The surface our binder covers is mostly helix, with an exposed phenylalanine among small, greasy side chains and a partly charged strand alongside. It belongs to a polymerase nucleotidyl transferase domain-containing protein from Chloroflexota, possibly a single domain of it. Every structure and outcome here comes from computation, with nothing measured at the bench.

Here is the target: MNFDQIRQFAPQLFKIAQKYGILKIYVFGSIARGNSTLQSDVDFLVEMQEGRSLFGIAGFGYEAEKLLGIRVDVVPLSTLVHINDQEFVVNIQKEAIAL

And here is the starting nanobody: QVQLQESGGGLVQAGGSLRLSCAASGGISSLYGMAWFRQAPGKAREFAAGISRDGDYIDYEDSVKGRFTISRDNAKNTMYLQMNSLKPEDTAVYYCAAIVFDLDYIPRGSTGEAYWGKGTQVTVSS

The predicted pose of the binder on its target:
Amino acid sequence: MNFDQIRQFAPQLFKIAQKYGILKIYVFGSIARGNSTLQSDVDFLVEMQEGRSLFGIAGFGYEAEKLLGIRVDVVPLSTLVHINDQEFVVNIQKEAIAL
Amino acid sequence: QVQLQESGGGLVQAGGSLRLSCAASGGISSLYGMAWFRQAPGKAREFAAGISRDGDYIDYEDSVKGRFTISRDNAKNTMYLQMNSLKPEDTAVYYCAAIVFDLDYIPRGSTGEAYWGKGTQVTVSS
């Protein structure tokens, strides 16, 4: 699946995101770089509403997998500051594409 | 890998109470917290309640606030959901979830994962 295919699901993804307190959805990883395969995960970076817990990302991930029919990983933007690999963090921020 | 086992489901009359338990085992060093999700017939699995590893954050879906109480016994690695004033709309399979953010495990990948139990049925009759 490529970025343009995921973008066609954006209205449905935003509806799921709103249910779980997610303000913004970004795609990163191989799909954002344009080198995905048929077996590639969809990597979402999400911005949570202020004051919301992170439990909603489990719900978003589950429903997004059901919608897209492929494995989904969800990373909250707030957790990036805790990642030890700073090159990884910089690369995500450079490559992330907003839906 | 985290393994989760739910118990405590059953059939109860409206207005009644149930207490669900979820025992966690396995490597959980990067655990953010644990949560209960529920899936009513013909509906998507939805968040009900969650509790952080240290108990600092507790969150409830609006329809269960004031009726459900989530708690955790860290010594037993067990999460509980006390469900009071049960309504027929609470009928669902209740799933335990462990929410893991493994910041040391993911040098090139995702940090967010959820591990799911097999579920326990709660049925609330009118």

Numbering runs sequentially along each chain. Each trial replaces binder residues in the working design, our best so far.

We begin with glycine 50 to methionine and phenylalanine 101 to isoleucine. Gly50, in CDR2, grazes the target's Phe55, while Phe101, in CDR3, rests against its Leu54, Ile57 and Pro76. The complex is predicted to be far weaker than with the working design. No reliable pose emerges, and either replacement could be responsible.

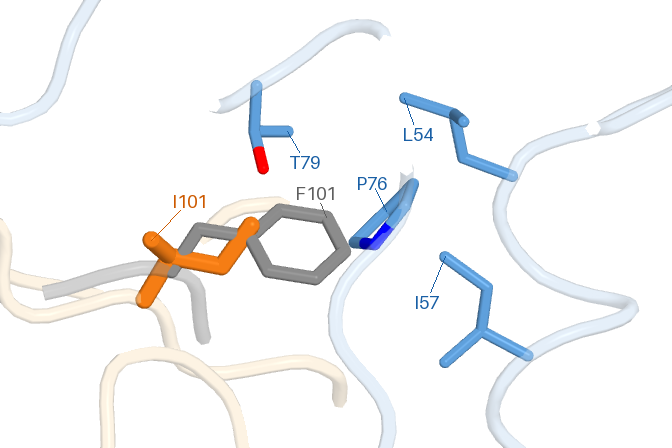
Phenylalanine 101 to isoleucine near Leu54, Ile57 and Pro76, with the old side chain gray, the new one orange and target residues blue. Here and below, any dashes link polar atoms that lie close in one sampled model; a bond that most other predictions lack is treated as absent in the text.

Next come glycine 33 to serine in CDR1 and serine 110 to asparagine in CDR3. Gly33 brushes the target's Phe55, and Ser110 its Asp73 and Val75. Together they decrease predicted affinity. Both add bulk, but the pose is too uncertain to show whether either crowds the interface.

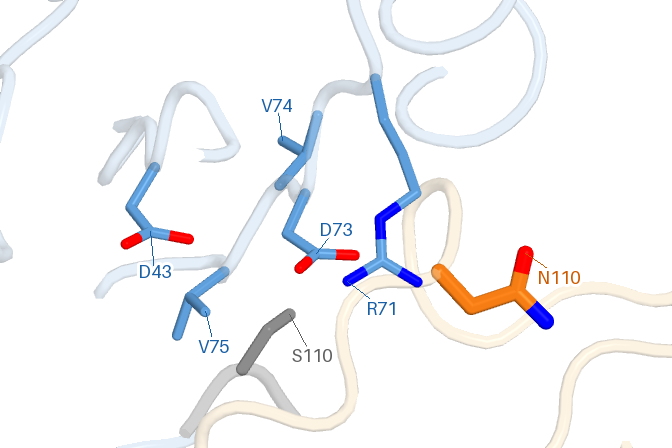
Serine 110 to asparagine, overlaid on the earlier pose, near the target's Asp73 and Val75.

Now take proline 107 to arginine, where the CDR3 proline just reaches the target's Phe88. Predicted recognition is intact. The arginine lies against Phe88 and forms a salt bridge with the target's Asp85, but the binder's Glu113 comes near the target's Asp73, and that repulsion may cancel the gain. We keep proline.

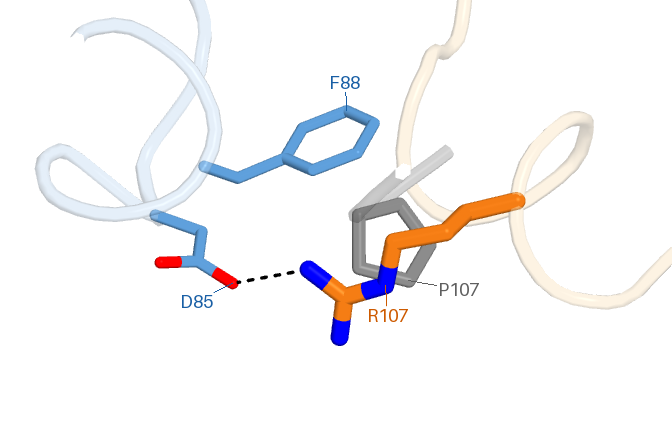
Proline 107 to arginine beside the target's Asp85 and Phe88.

Next door is arginine 108 to phenylalanine, the arginine also skimming the target's Phe88. According to the prediction, this variant binds much as the working design does. The ring finds no lasting partner, and the binder's Ile99 leaves the target's Phe55. Arginine stays.

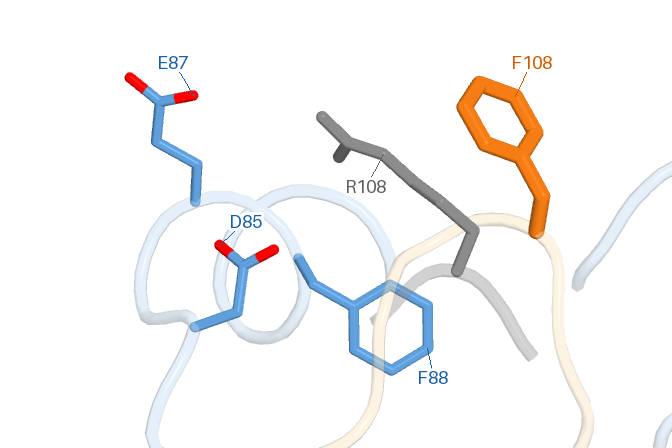
Arginine 108 to phenylalanine near the target's Asp85, Glu87 and Phe88.

Then we pair tyrosine 32 to aspartate with glycine 109 to aspartate. Tyr32, in CDR1, covers the target's Leu54 and Phe55 and hydrogen-bonds to the Leu54 backbone, while Gly109, in CDR3, grazes its Phe88. As a result, predicted affinity decreases. The pose is unreliable. A charge may suit this greasy patch poorly, though we cannot separate the two replacements.

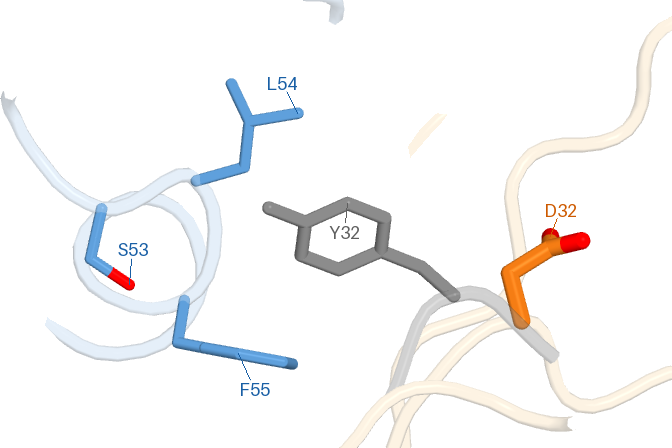
Tyrosine 32 to aspartate beside the target's Ser53, Leu54 and Phe55.

Consider aspartate 104 to threonine, where the CDR3 aspartate hydrogen-bonds to the target's Asn84. The modelled complex is about as tight as before. Threonine only brushes Asn84, and the binder's Glu113 again approaches the target's Asp73.

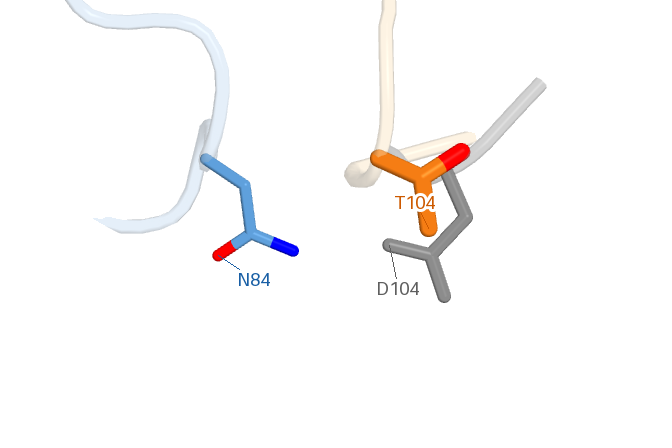
Aspartate 104 to threonine beside the target's Asn84.

We also try aspartate 104 to serine, starting from that same hydrogen bond. This leaves predicted affinity essentially unaltered. Serine makes no consistent contact, and the same two acids draw close. The bond appears dispensable, perhaps because water serves Asn84 equally well, but neither replacement is carried forward.

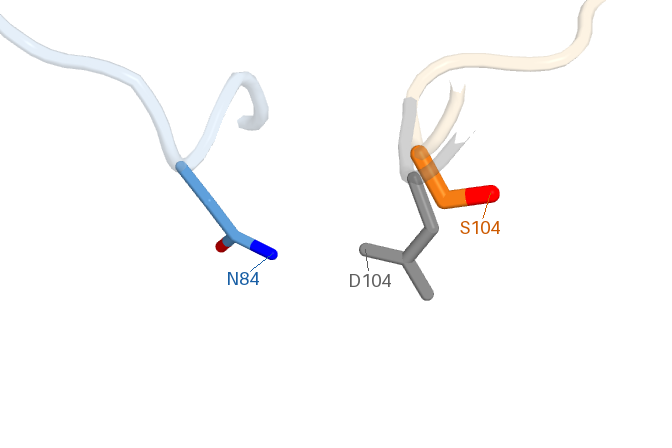
Aspartate 104 to serine beside the target's Asn84.

One step back along CDR3 is leucine 103 to proline. The leucine leans on the target's His82 and Ile83. Predicted recognition is better. Pro103 forms a backbone-to-backbone hydrogen bond with the target's Asn84, although the binder's Ile99 loses Phe55 on the target. Proline restricts the backbone and may hold the loop in a favorable shape. It joins the working design.

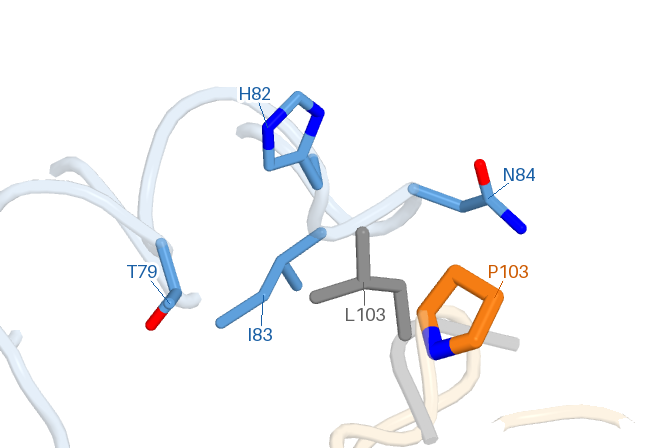
Leucine 103 to proline near the target's His82, Ile83 and Asn84.

Now comes glycine 50 to isoleucine, alone, at that light contact with the target's Phe55. According to the prediction, the variant binds far worse than the working design. It has no dependable pose. Glycine may be leaving room for Phe55, which could also explain the result with methionine.

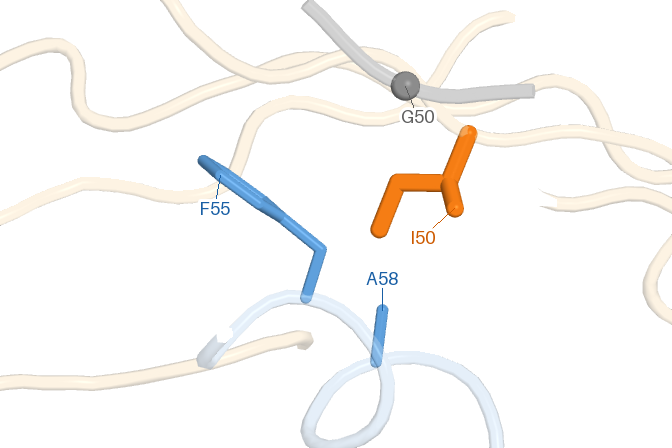
Glycine 50 to isoleucine near the target's Phe55 and Ala58.

We turn to glutamate 113 to serine in CDR3. The glutamate forms a salt bridge with the target's Arg71 but sits close to its Glu65 and Asp73. With this replacement, computed affinity increases. Serine nestles against the target's Val74 and hydrogen-bonds to its backbone. Relief from two like charges, plus the new bond, probably outweighs the lost salt bridge. We carry Ser113 forward.

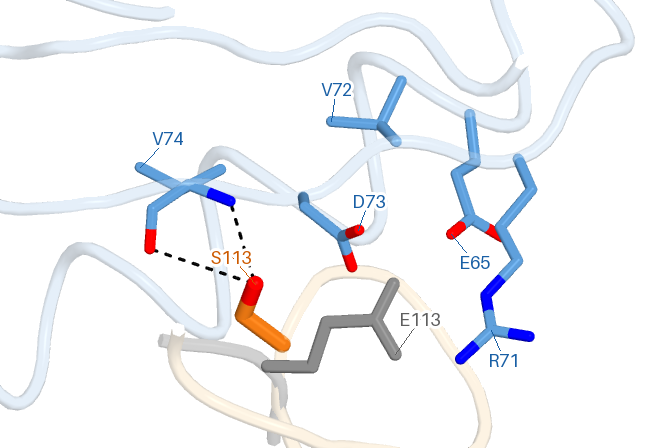
Glutamate 113 to serine among the target's Glu65, Arg71, Asp73 and Val74.

In CDR2 we try serine 52 to valine, where serine lightly touches the target's Phe55. The complex is predicted to hold about as tightly as the working design's. Valine settles against the ring, but the binder's Gly109 loses a backbone hydrogen bond to the target's Arg71, perhaps an even trade. Serine stays.

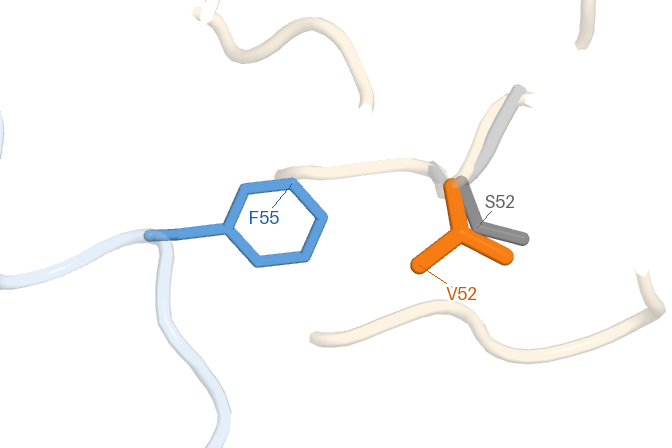
Serine 52 to valine beside the target's Phe55.

Next are glycine 50 to aspartate and phenylalanine 101 to leucine. Gly50 still grazes the target's Phe55, and Phe101 touches its Leu54, Ile57, Pro76 and Thr79. The pair sharply decreases predicted affinity. No trustworthy pose results. Every replacement of Gly50 has accompanied a large loss, so we learn little about position 101 itself.

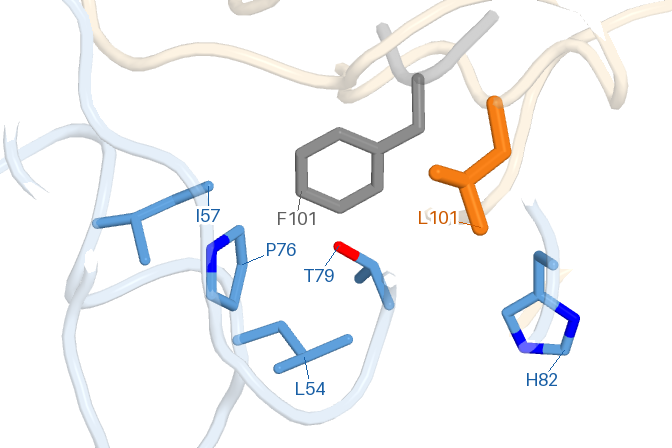
Phenylalanine 101 to leucine near the target's Leu54, Ile57, Pro76 and Thr79.

Now we combine isoleucine 28 to leucine with threonine 111 to serine. Ile28, in CDR1, has no regular contact, and Thr111, in CDR3, lies against the target's Tyr62. Modelled recognition is better. Leu28 remains off the interface, while Ser111 hydrogen-bonds to the target's Glu65. The binder's Ile99 gains the target's Leu54, and Pro107 gains its Ile57 and Pro76. Meanwhile the binder's Phe101 gives up Leu54 and Pro76, and its Asp59 leaves Phe55. CDR3 seems to reseat itself, though neither replacement is tested alone. Both enter the working design.

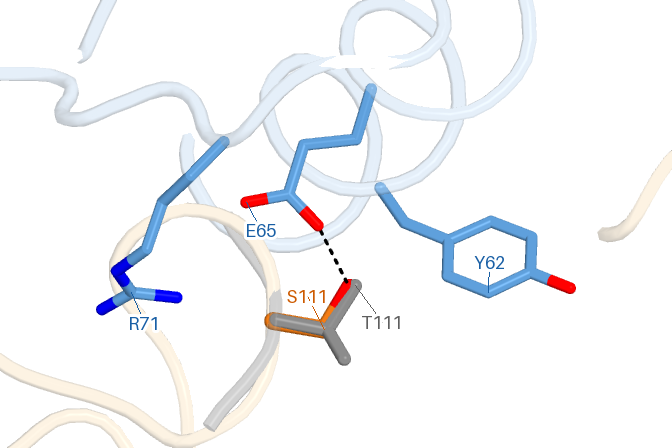
Threonine 111 to serine near the target's Tyr62, Glu65 and Arg71.

We then try proline 107 to asparagine, with the proline now against the target's Ile57 and Pro76. According to the prediction, this variant binds worse than the working design. Asparagine finds no stable contact, and the binder's Arg108 loses a salt bridge to the target's Asp73, among other shifts. Proline probably matters more in this greasy setting than it did when arginine was tolerated, and we keep it.

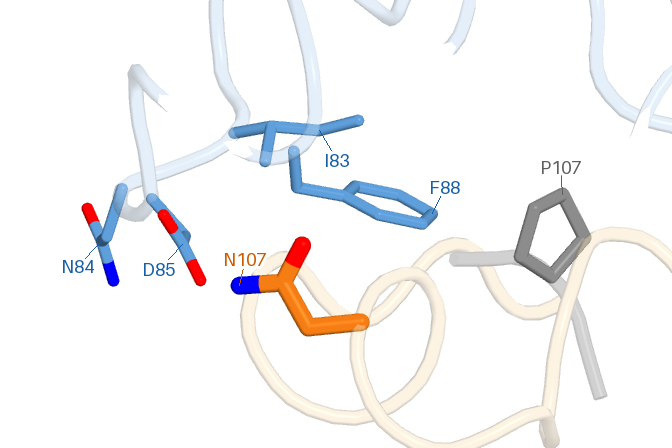
Proline 107 to asparagine, with the old binder overlaid on the new pose, near the target's Ile83, Asn84, Asp85 and Phe88.

Back in CDR1 is tyrosine 32 to tryptophan, the tyrosine still covering the target's Leu54 and Phe55 and bonding to the Leu54 backbone. As a result, predicted affinity decreases. Tryptophan retains both nonpolar contacts but loses the hydrogen bond, and the salt bridge from the binder's Arg108 disappears too. Tyrosine stays, apparently useful for both ring and hydroxyl.

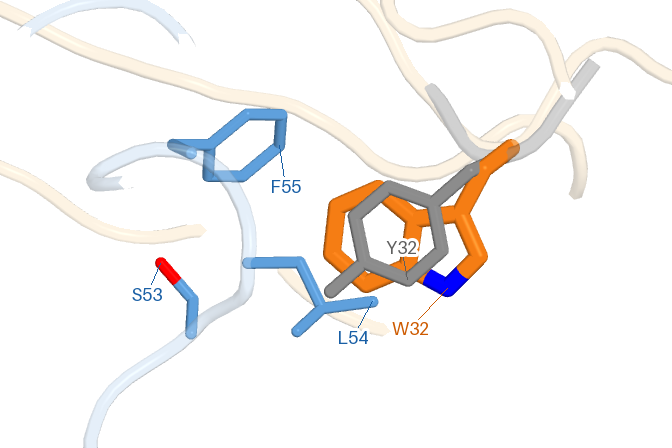
Tyrosine 32 to tryptophan beside the target's Ser53, Leu54 and Phe55.

Take serine 113 to tyrosine, where serine touches the target's Val74 and bonds to its backbone. The complex is predicted to be much weaker than with the working design. The pose becomes uncertain. A ring is probably too large for a site where serine also outperforms glutamate.

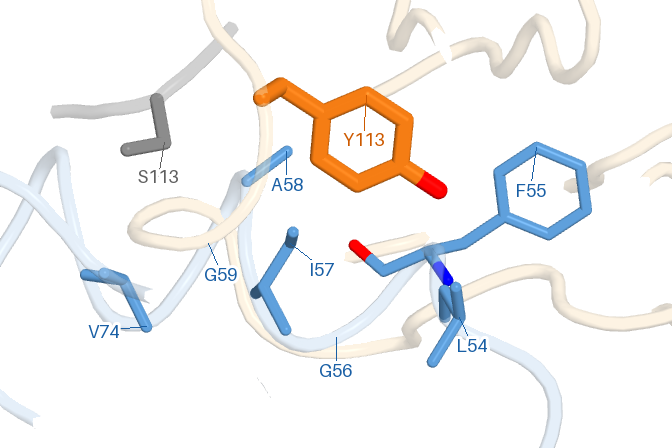
Serine 113 to tyrosine, overlaid on the earlier pose, near the target's Ile57, Ala58 and Val74.

Now we pair tyrosine 32 to aspartate with glycine 112 to alanine. Tyr32 holds the target's Leu54 and Phe55, and the backbone of Gly112, in CDR3, hydrogen-bonds to its Glu65. Together they greatly decrease predicted affinity. Asp32 makes no lasting contact, and Ala112 loses the bond and merely skims the target's Val74 and Pro76. The binder's Ile99 also leaves the target's Leu54 and Ile57. Either replacement could contribute, and neither is kept.

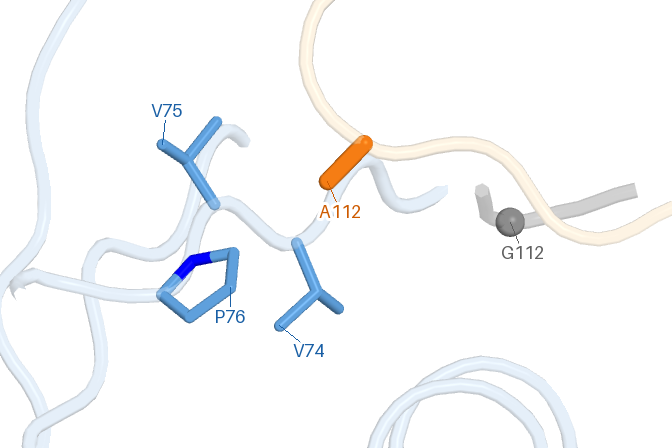
Glycine 112 to alanine, with the old binder overlaid on the new pose, near the target's Val74, Val75 and Pro76.

The best design overall thus carries leucine 103 to proline, glutamate 113 to serine, isoleucine 28 to leucine and threonine 111 to serine. It is predicted to bind far better than the start, with a confidently modelled interface.

Here is its sequence: QVQLQESGGGLVQAGGSLRLSCAASGGLSSLYGMAWFRQAPGKAREFAAGISRDGDYIDYEDSVKGRFTISRDNAKNTMYLQMNSLKPEDTAVYYCAAIVFDPDYIPRGSSGSAYWGKGTQVTVSS

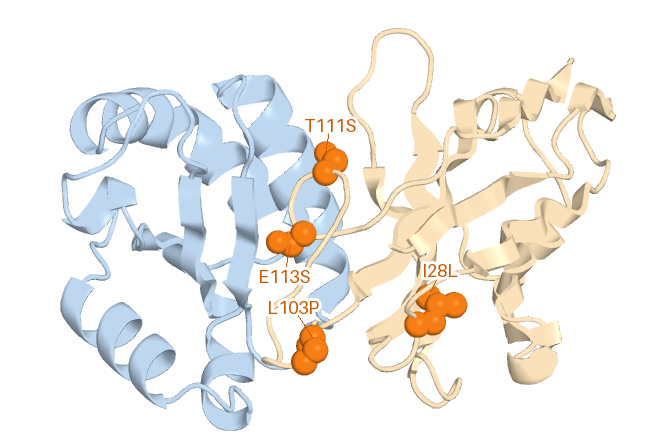
The final complex, with the target pale blue, the binder pale orange and the changed side chains as orange spheres.

So what does this target want? The predictions favor nonpolar cover over its Leu54, Phe55, Ile57 and Ala58, supplied by the binder's Tyr32, Ile99 and Pro107 and by framework aromatics Phe37, Phe47 and Trp116. Position 32 does best with a ring that also hydrogen-bonds, and position 50 with no side chain.

In CDR3, they favor proline at 103 and small residues at 111 to 113, offering hydrogen bonds to the target's Glu65 and Val74 backbone, while Arg108 pairs with its Asp73. Positions 52 and 104 tolerate the replacements tried. The things to avoid, by these predictions, are any side chain at 50, an acid or a large ring at 113, replacing Tyr32, and asparagine at 107 once that proline rests on the target's Ile57 and Pro76.